Our target was large ribosomal subunit protein uL23 from Staphylococcus aureus: MEARDILKRPVITEKSSEAMAEDKYTFDVDTRVNKTQVKMAVEEIFNVKVASVNIMNYKPKKKRMGRYQGYTNKRRKAIVTLKEGSIDLFN

Our starting binder was this nanobody: QLQLVESGGGLVQAGGSMRLSCAASGTGSIAYAGWHRQAPGKQRELVAKIVYGRTSYDDSVKGRFTISRDNTKNTVYLQMNSLKVEDTAVYYCAAIPDDYNYRAYWGQGTQVTVSS

Folding the sequences together gives this model.
């Protein structure tokens, strides 16, 4: 699994933007990956050193579609704290 | 898809002021915007960024440059004061739209030339 398959997209909200001042960056990640894979992908893509990774899992939720029930997609997010360097999300 | 068009560049004397504009069109609003510059023979560098009202600046421009945005016009600005000859560069607007794609979009660049 390539690093770009592991990191799907940055999560940019008011809350996650506040965390950037503390060198914390939030990403949507592949649902199958662990902390080590996320760390390696971030270090490879952005040429930084990662201090820690926190994983958050979002289980599928039931939702109504007329008379049918379905589920939202499973989601996984990672909060990556940097030890060294900074991430320029434009590059 | 997001399209970015810079304007406002040109020739200015040292000590002068200039405002760059970056108009965004296309799908979605801007979540994260910044200005980069590239001087002749140098690598492109981030000058200023704005994320949800939080601004950050390169040390070389702190106190002289101000990044801002007008969400109603989907436009990002760079106010440049007390310009120096070393500020001469092509200035690029960059933005990440508020969508699910990990993709930065870039403008074409606008030349800023500061003469002494």
């Amino acid at each position: 699994m390539e690093a770009r398959d592991i990191l799907k997209r940055p999560v940019i909200t008011e809350k996650s933007s506040e965390a950037m001042a503390e060198d914390k960056y939030t990403f949507d990640v592949d649902t199958r990956v662990n902390k080590t894979q996320v760390k390696m992908a971030v270090e490879e893509i952005f040429n930084v050193k990662v201090a820690s990774v926190n994983i958050m899992n979002y289980k599928p939720k039931k939702k109504r579609m007329g008379r049918y029930q379905g589920y939202t997609n499973k989601r996984r997010k990672a909060i990556v704290t940097l030890k060294e360097g900074s991430i320029d999300l434009f590059n | 898809q997001l399209q970015l068009v810079e304007s406002g560049g040109g020739l200015v004397q040292a000590g002068g002021s200039m405002r760059l504009s970056c108009a965004a069109s296309g799908t979605g609003s801007i979540a994260y915007a910044g200005w980069h510059r590239q001087a002749p023979g140098k690598q492109r560098e981030l000058v200023a960024k704005i994320v949800y009202g939080r601004t950050s600046y390169d040390d070389s421009v702190k106190g002289r440059f101000t990044i801002s945005r007008d969400n109603t016009k989907n436009t990002v600005y760079l106010q440049m004061n007390s310009l120096k000859v070393e500020d001469t560069a092509v200035y690029y607007c960059a933005a990440i739209p508020d969508d699910y794609n990990y993709r930065a979009y870039w403008g074409q660049g606008t030349q800023v030339t500061v003469s002494s």

The structures and binding effects you will meet here were computed, not measured in a laboratory. Residues are numbered sequentially along each chain, without an antibody scheme.

The site combined hydrophobic loop residues of the target, I12, L89 and F90, with a polar helical stretch at E14, S17 and E18, and a strand carrying R9. Binder residues Y32, H36, L46, A94, I96, A104 and W106 gathered around target F90. The binder's CDR2 loop met the helix, and its CDR3 reached the strand. Each design was made from, and compared with, the best one so far, which I'll call the template.

The first design combined Y to N at position 32, Y to S at 52, I to V at 96 and N to G at 101, and was predicted to compromise binding severely. In the template, the first three residues all touched target I12, while N101 had no steady partner. No reliable pose emerged, so I can only infer that losing so much hydrophobic surface hurt.

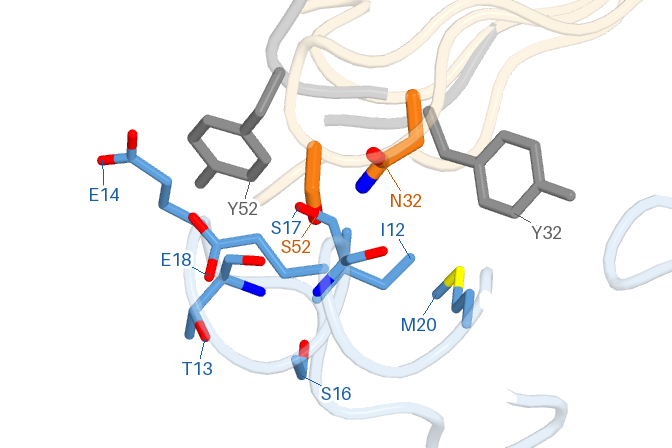
Y to S at position 52 and Y to N at 32, overlaid on the template's pose near target I12, T13 and E14, with old side chains gray, new ones orange and target residues blue. Only one of the repeated predictions is pictured each time, with dashes for its possible hydrogen bonds; the description keeps to bonds found in a majority of the models.

With R to K at position 54, the binder was expected to bind more weakly than the template. The arginine had rested against target E18, and the lysine design could not be placed with confidence. Keeping the positive charge was apparently not enough.

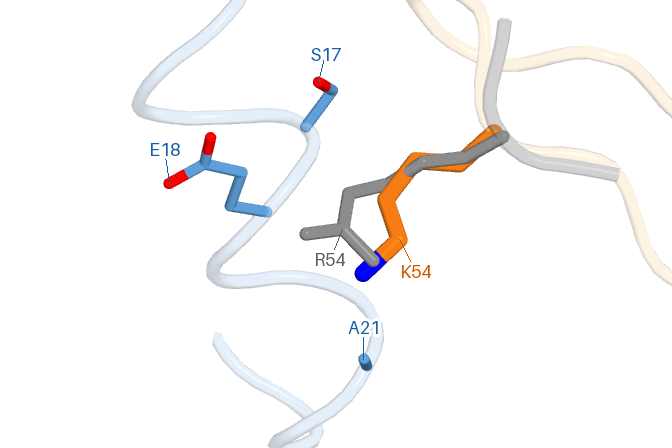
R to K at position 54, overlaid on the template's pose beside target S17 and E18.

In the design with A to L at position 33, G to D at 34, Y to N at 52 and Y to R at 102, predicted recognition was far poorer. Binder A33 and G34 had grazed target F90, Y52 had covered target I12 through E14, and Y102 had met target R9. The new pose was uncertain, though an acid near a phenyl ring and an arginine near another arginine were both plausible liabilities.

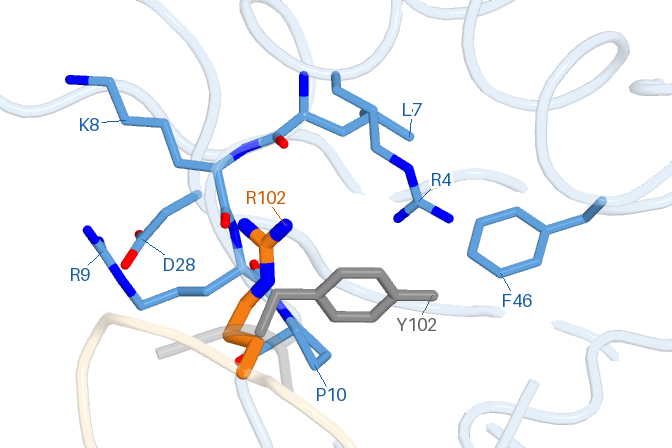
Y to R at position 102, overlaid on the template's pose near target K8, R9 and P10.

Modelling suggested that Y to L at position 52 with A to Q at 94 greatly loosened binding. This removed the ring lying along target I12, T13 and E14, and put a longer, polar side chain where alanine had met target F90. Either could have hurt, and there was no dependable pose to inspect.

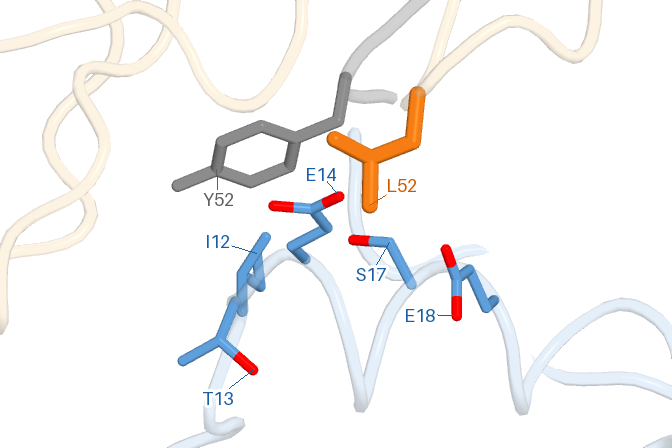
Y to L at position 52, with target I12, T13 and E14.

R to T at position 54 with Y to W at 100 made predicted binding much weaker. Binder R54 had contacted target E18, while Y100 had lain against target R9 and hydrogen-bonded to it through the backbone. Threonine may have been too short or tryptophan too bulky, but the complex was too uncertain to say.

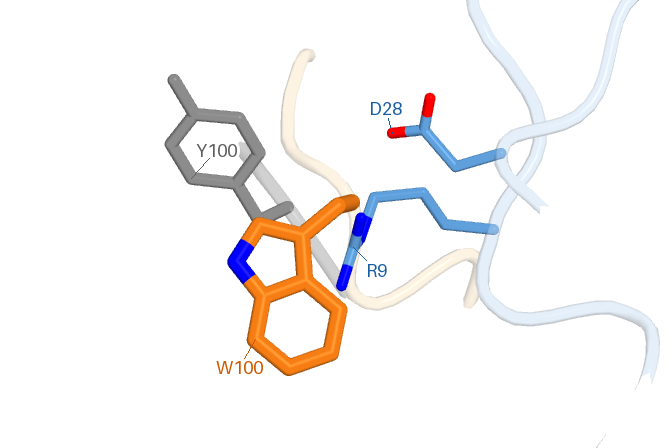
Y to W at position 100, overlaid on the template's pose near target R9 and D28.

In the calculations, R to H at position 54 appeared roughly neutral. Histidine kept the contact with target E18 and also reached S17, suggesting that arginine was not essential here. With no clear gain, the template stayed as it was.

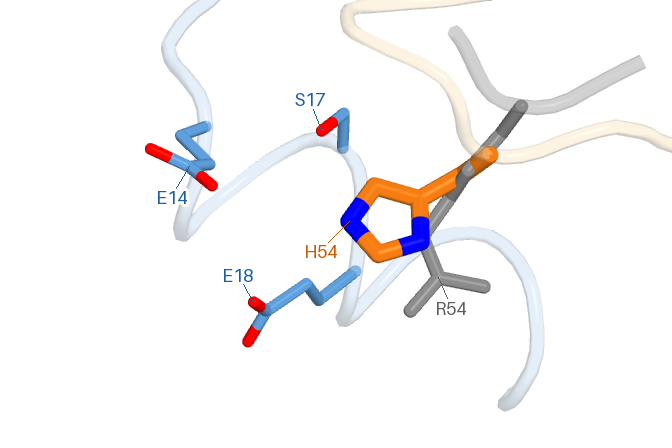
R to H at position 54, with target E14, S17 and E18.

Next came A to L at position 94 with N to D at 101, a design expected to bind far more weakly. Binder A94 had sat against target F90, whereas N101 had held no lasting contact. Leucine might have crowded the phenylalanine, but without a trustworthy pose the added charge was also a suspect.

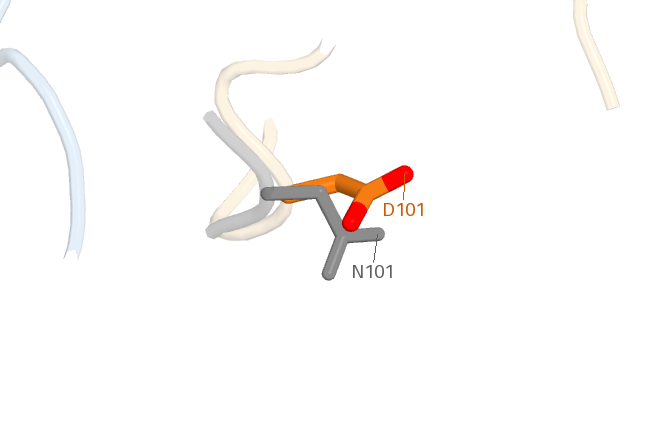
N to D at position 101, overlaid on the template's pose, with no target residue near enough to draw.

With V to L at position 51 and Y to R at 52, computed recognition was much poorer. The valine had touched target S17, and the tyrosine I12, T13 and E14. The new contacts could not be established, although a flexible, charged arginine may have been a poor substitute for a flat ring.

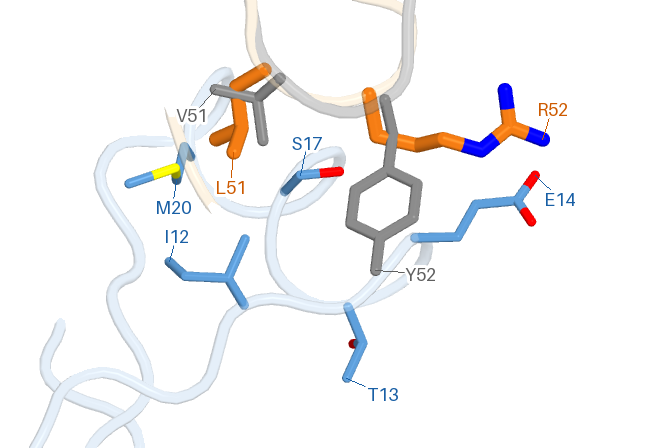
V to L at position 51 and Y to R at 52, with target I12, E14 and S17.

The modelled complex suggested that Y to L at position 32 tightened binding. Leucine touched the same target residues as tyrosine had, I12, L89 and F90, so the partners alone did not explain the gain. My inference is that a smaller side chain without a hydroxyl fitted this greasy patch better. This design became the template.

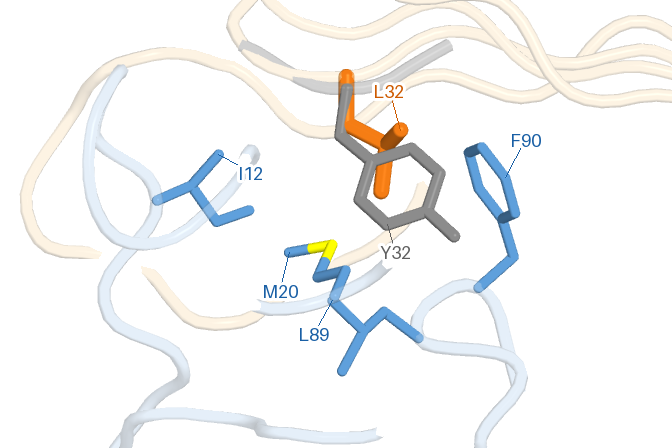
Y to L at position 32, with target I12, L89 and F90.

A to L at position 31 with Y to N at 52 made predicted binding far weaker than the new template's. Both original residues had touched target I12, and the design found no convincing pose. Extra bulk at 31, the missing ring at 52, or both may have spoiled that fit.

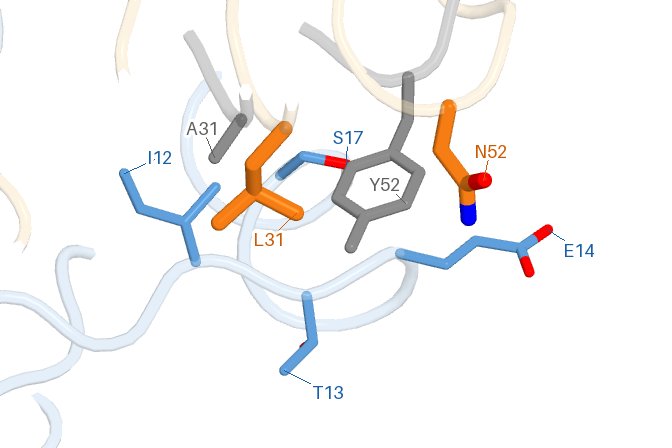
A to L at position 31 and Y to N at 52, with target I12, T13 and E14.

L to I at position 32 with N to D at 101 appeared to compromise computed binding badly. Isoleucine kept target I12 and F90 but lost L89, and binder A31 came away from target I12. Aspartate also lost the asparagine's faint contact with target R9. Branching closer to the backbone may have suited position 32 less well, though the two mutations were not separated.

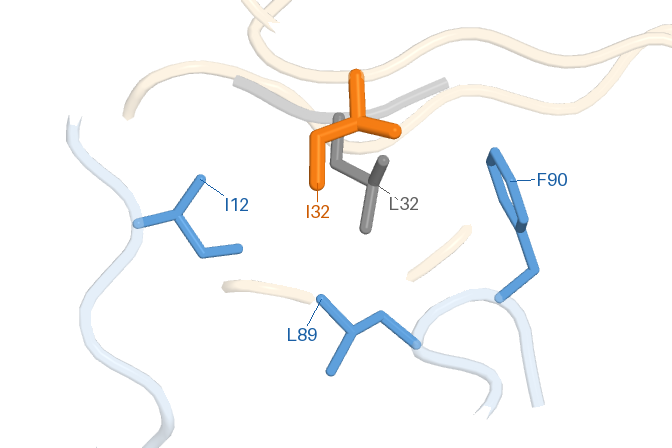
L to I at position 32, with target I12, L89 and F90.

The design with L to W at position 32 and Y to G at 102 was expected to bind much more weakly. The leucine had nestled against target I12, L89 and F90, and the tyrosine against R9 and P10. No pose was reliable, but tryptophan could have overfilled the first patch, while glycine offered the second no side chain.

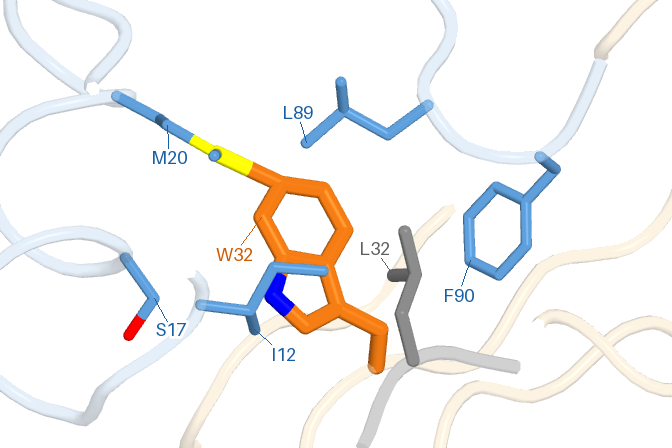
L to W at position 32, with target I12, M20, L89 and F90.

With R to Y at position 54 and I to V at 96, predicted recognition was poorer. Tyrosine touched target S17 and replaced this template's salt bridge to target E18 with a hydrogen bond. The shorter valine only brushed target I12, L89 and F90, where isoleucine had sat snugly, and binder A31 lost target I12. Binder Y102 gained contact with target L89, including a hydrogen bond to its backbone, but the gains apparently did not repay the losses.

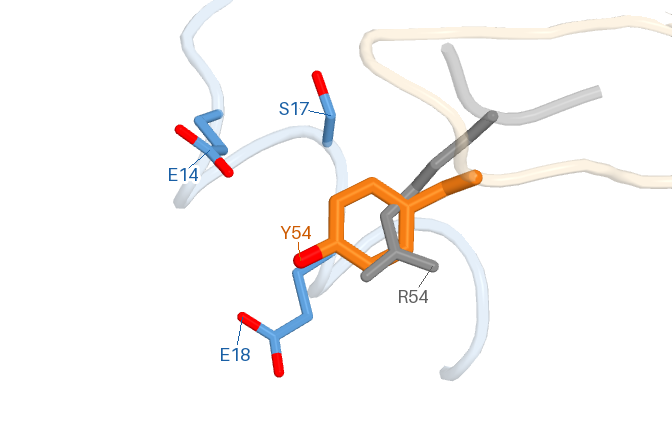
R to Y at position 54, with target E14, S17 and E18.

The modelled complex suggested that Y to M at position 102 with A to P at 104 tightened binding. Methionine kept target R9 and P10 and also reached I12, while proline retained alanine's contact with target F90. The flexible methionine may have extended the hydrophobic packing, and proline may have stiffened CDR3. The credit belonged to the pair, and both entered the template.

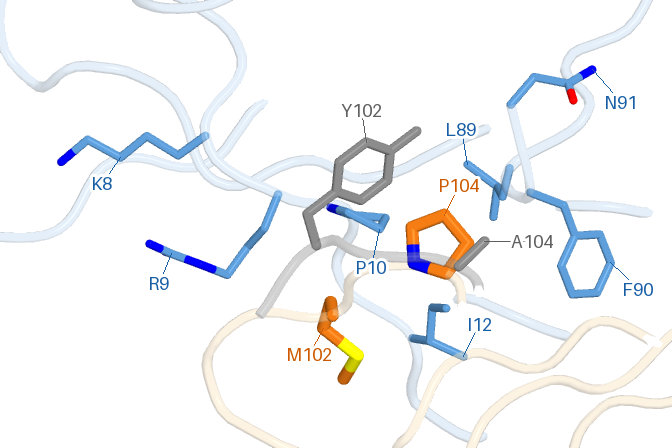
Y to M at position 102 and A to P at 104, with target R9, P10, I12 and F90.

Together, G to S at position 28, V to S at 51, Y to D at 100 and N to E at 101 made predicted binding stronger. Binder S51 hydrogen-bonded to target S17, which valine had simply leaned on, and binder Y52 now touched that serine too. D100 kept the backbone hydrogen bond to target R9 but gave up tyrosine's packing and other hydrogen bond. E101 only skimmed that arginine and S28 had no steady partner, like their predecessors. The new hydrogen bond or the negative charge near target R9 may have helped. All four mutations were carried forward.

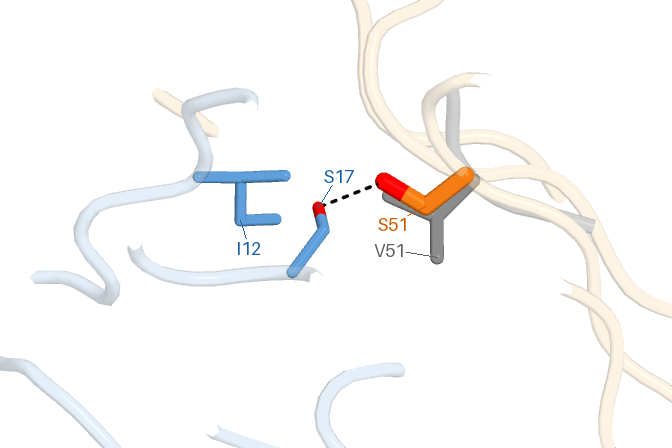
V to S at position 51, with target I12 and S17.

A to R at position 31 with L to H at 32 was predicted to compromise binding heavily. Arginine kept target I12 and added a hydrogen bond to its backbone, while histidine kept target I12, L89 and F90. Binder H36 gained packing against target D88, and Y52 lost target S17. These contacts hardly explained so large a drop, but burying polar groups against a hydrophobic patch may have been costly.

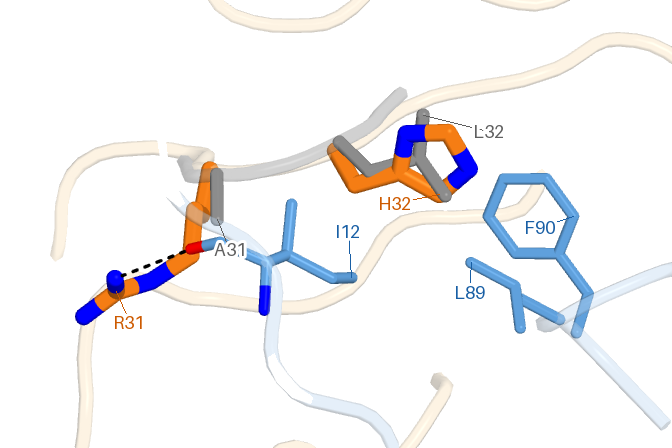
A to R at position 31 and L to H at 32, with target I12, L89 and F90.

With Y to R at position 52 and M back to Y at 102, the binder was expected to bind far more weakly. Arginine merely grazed target T13 and E14, where tyrosine had covered both along with I12 and S17. Position 102 also lost target I12, and binder R54 lost its salt bridge to target E18. Uncovering the target's isoleucine at two points plausibly contributed.

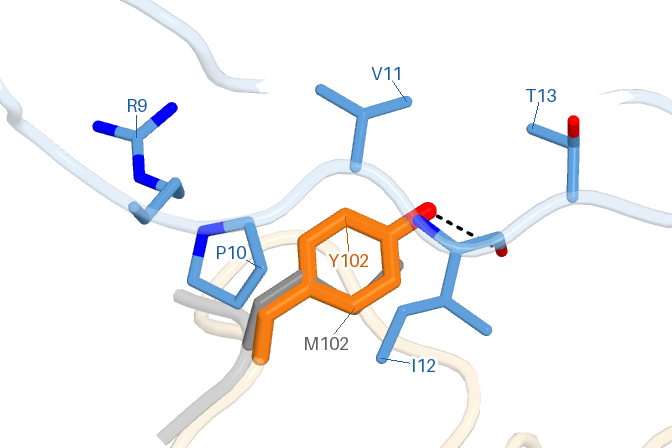
M to Y at position 102, with target R9, P10 and I12.

In the design with K to R at position 49, Y to E at 52, R to K at 54 and E to D at 101, predicted recognition was poorer. Binder R49 settled against target M20, which lysine had only brushed, and position 101 stayed at the fringe of target R9. Binder E52 kept target T13, E14 and S17 but lost I12, while K54 touched target S17 and E18 without the salt bridge. Those losses, or placing an acid beside target E14, could explain the decline.

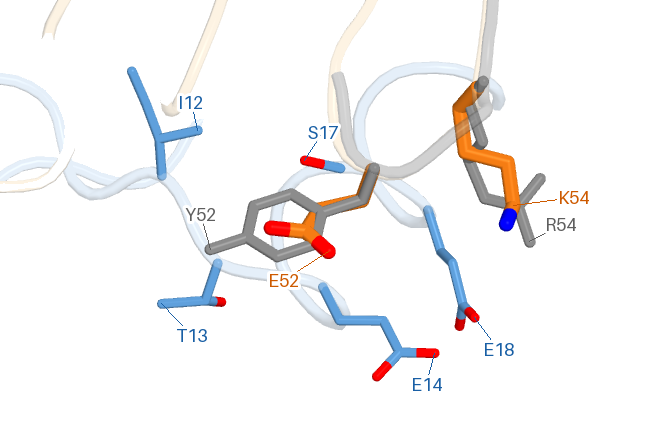
Y to E at position 52 and R to K at 54, with target I12, E14, S17 and E18.

The best design overall therefore carried S28, L32, S51, D100, E101, M102 and P104. Its interface was modelled with confidence, and its predicted binding was far better than the starting nanobody's.

Here is its sequence: QLQLVESGGGLVQAGGSMRLSCAASGTSSIALAGWHRQAPGKQRELVAKISYGRTSYDDSVKGRFTISRDNTKNTVYLQMNSLKVEDTAVYYCAAIPDDDEMRPYWGQGTQVTVSS

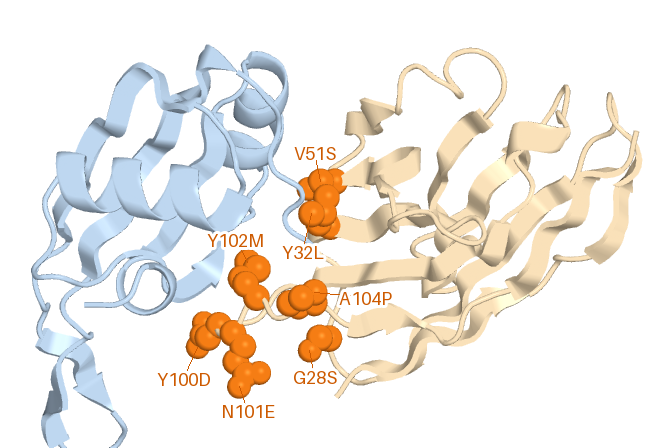
The whole final complex, with the target pale blue, the binder pale orange and side chains that differ from the start as orange spheres.

So what did this target want? The predictions favored close hydrophobic cover for target I12, L89 and F90. Leucine at binder position 32 was the only gain traced to a single mutation, and I96 touched the same three residues. Binder A31 and M102 added cover for target I12, while L46, A94, P104 and W106 surrounded target F90 along with H36, which also hydrogen-bonded to target D88. Binder positions 36, 46 and 106 were never varied, so their preferences remained unknown.

Around that core, the favored design matched the target's polar groups. It placed a small hydrogen-bonding serine at 51 against target S17, tyrosine at 52 from target I12 into the helix, and acids at 100 and 101 near target R9. At 54, arginine met target E18, although histidine did about as well in the starting background.

The predictions argued against lysine at 54. More tentatively, because these mutations came in groups, they argued against replacing Y52, shortening I96, enlarging A31 or A94, or putting a polar, oversized or beta-branched side chain at 32. Added hydrogen bonds did not guarantee a gain, and the favored designs all kept the core closely packed.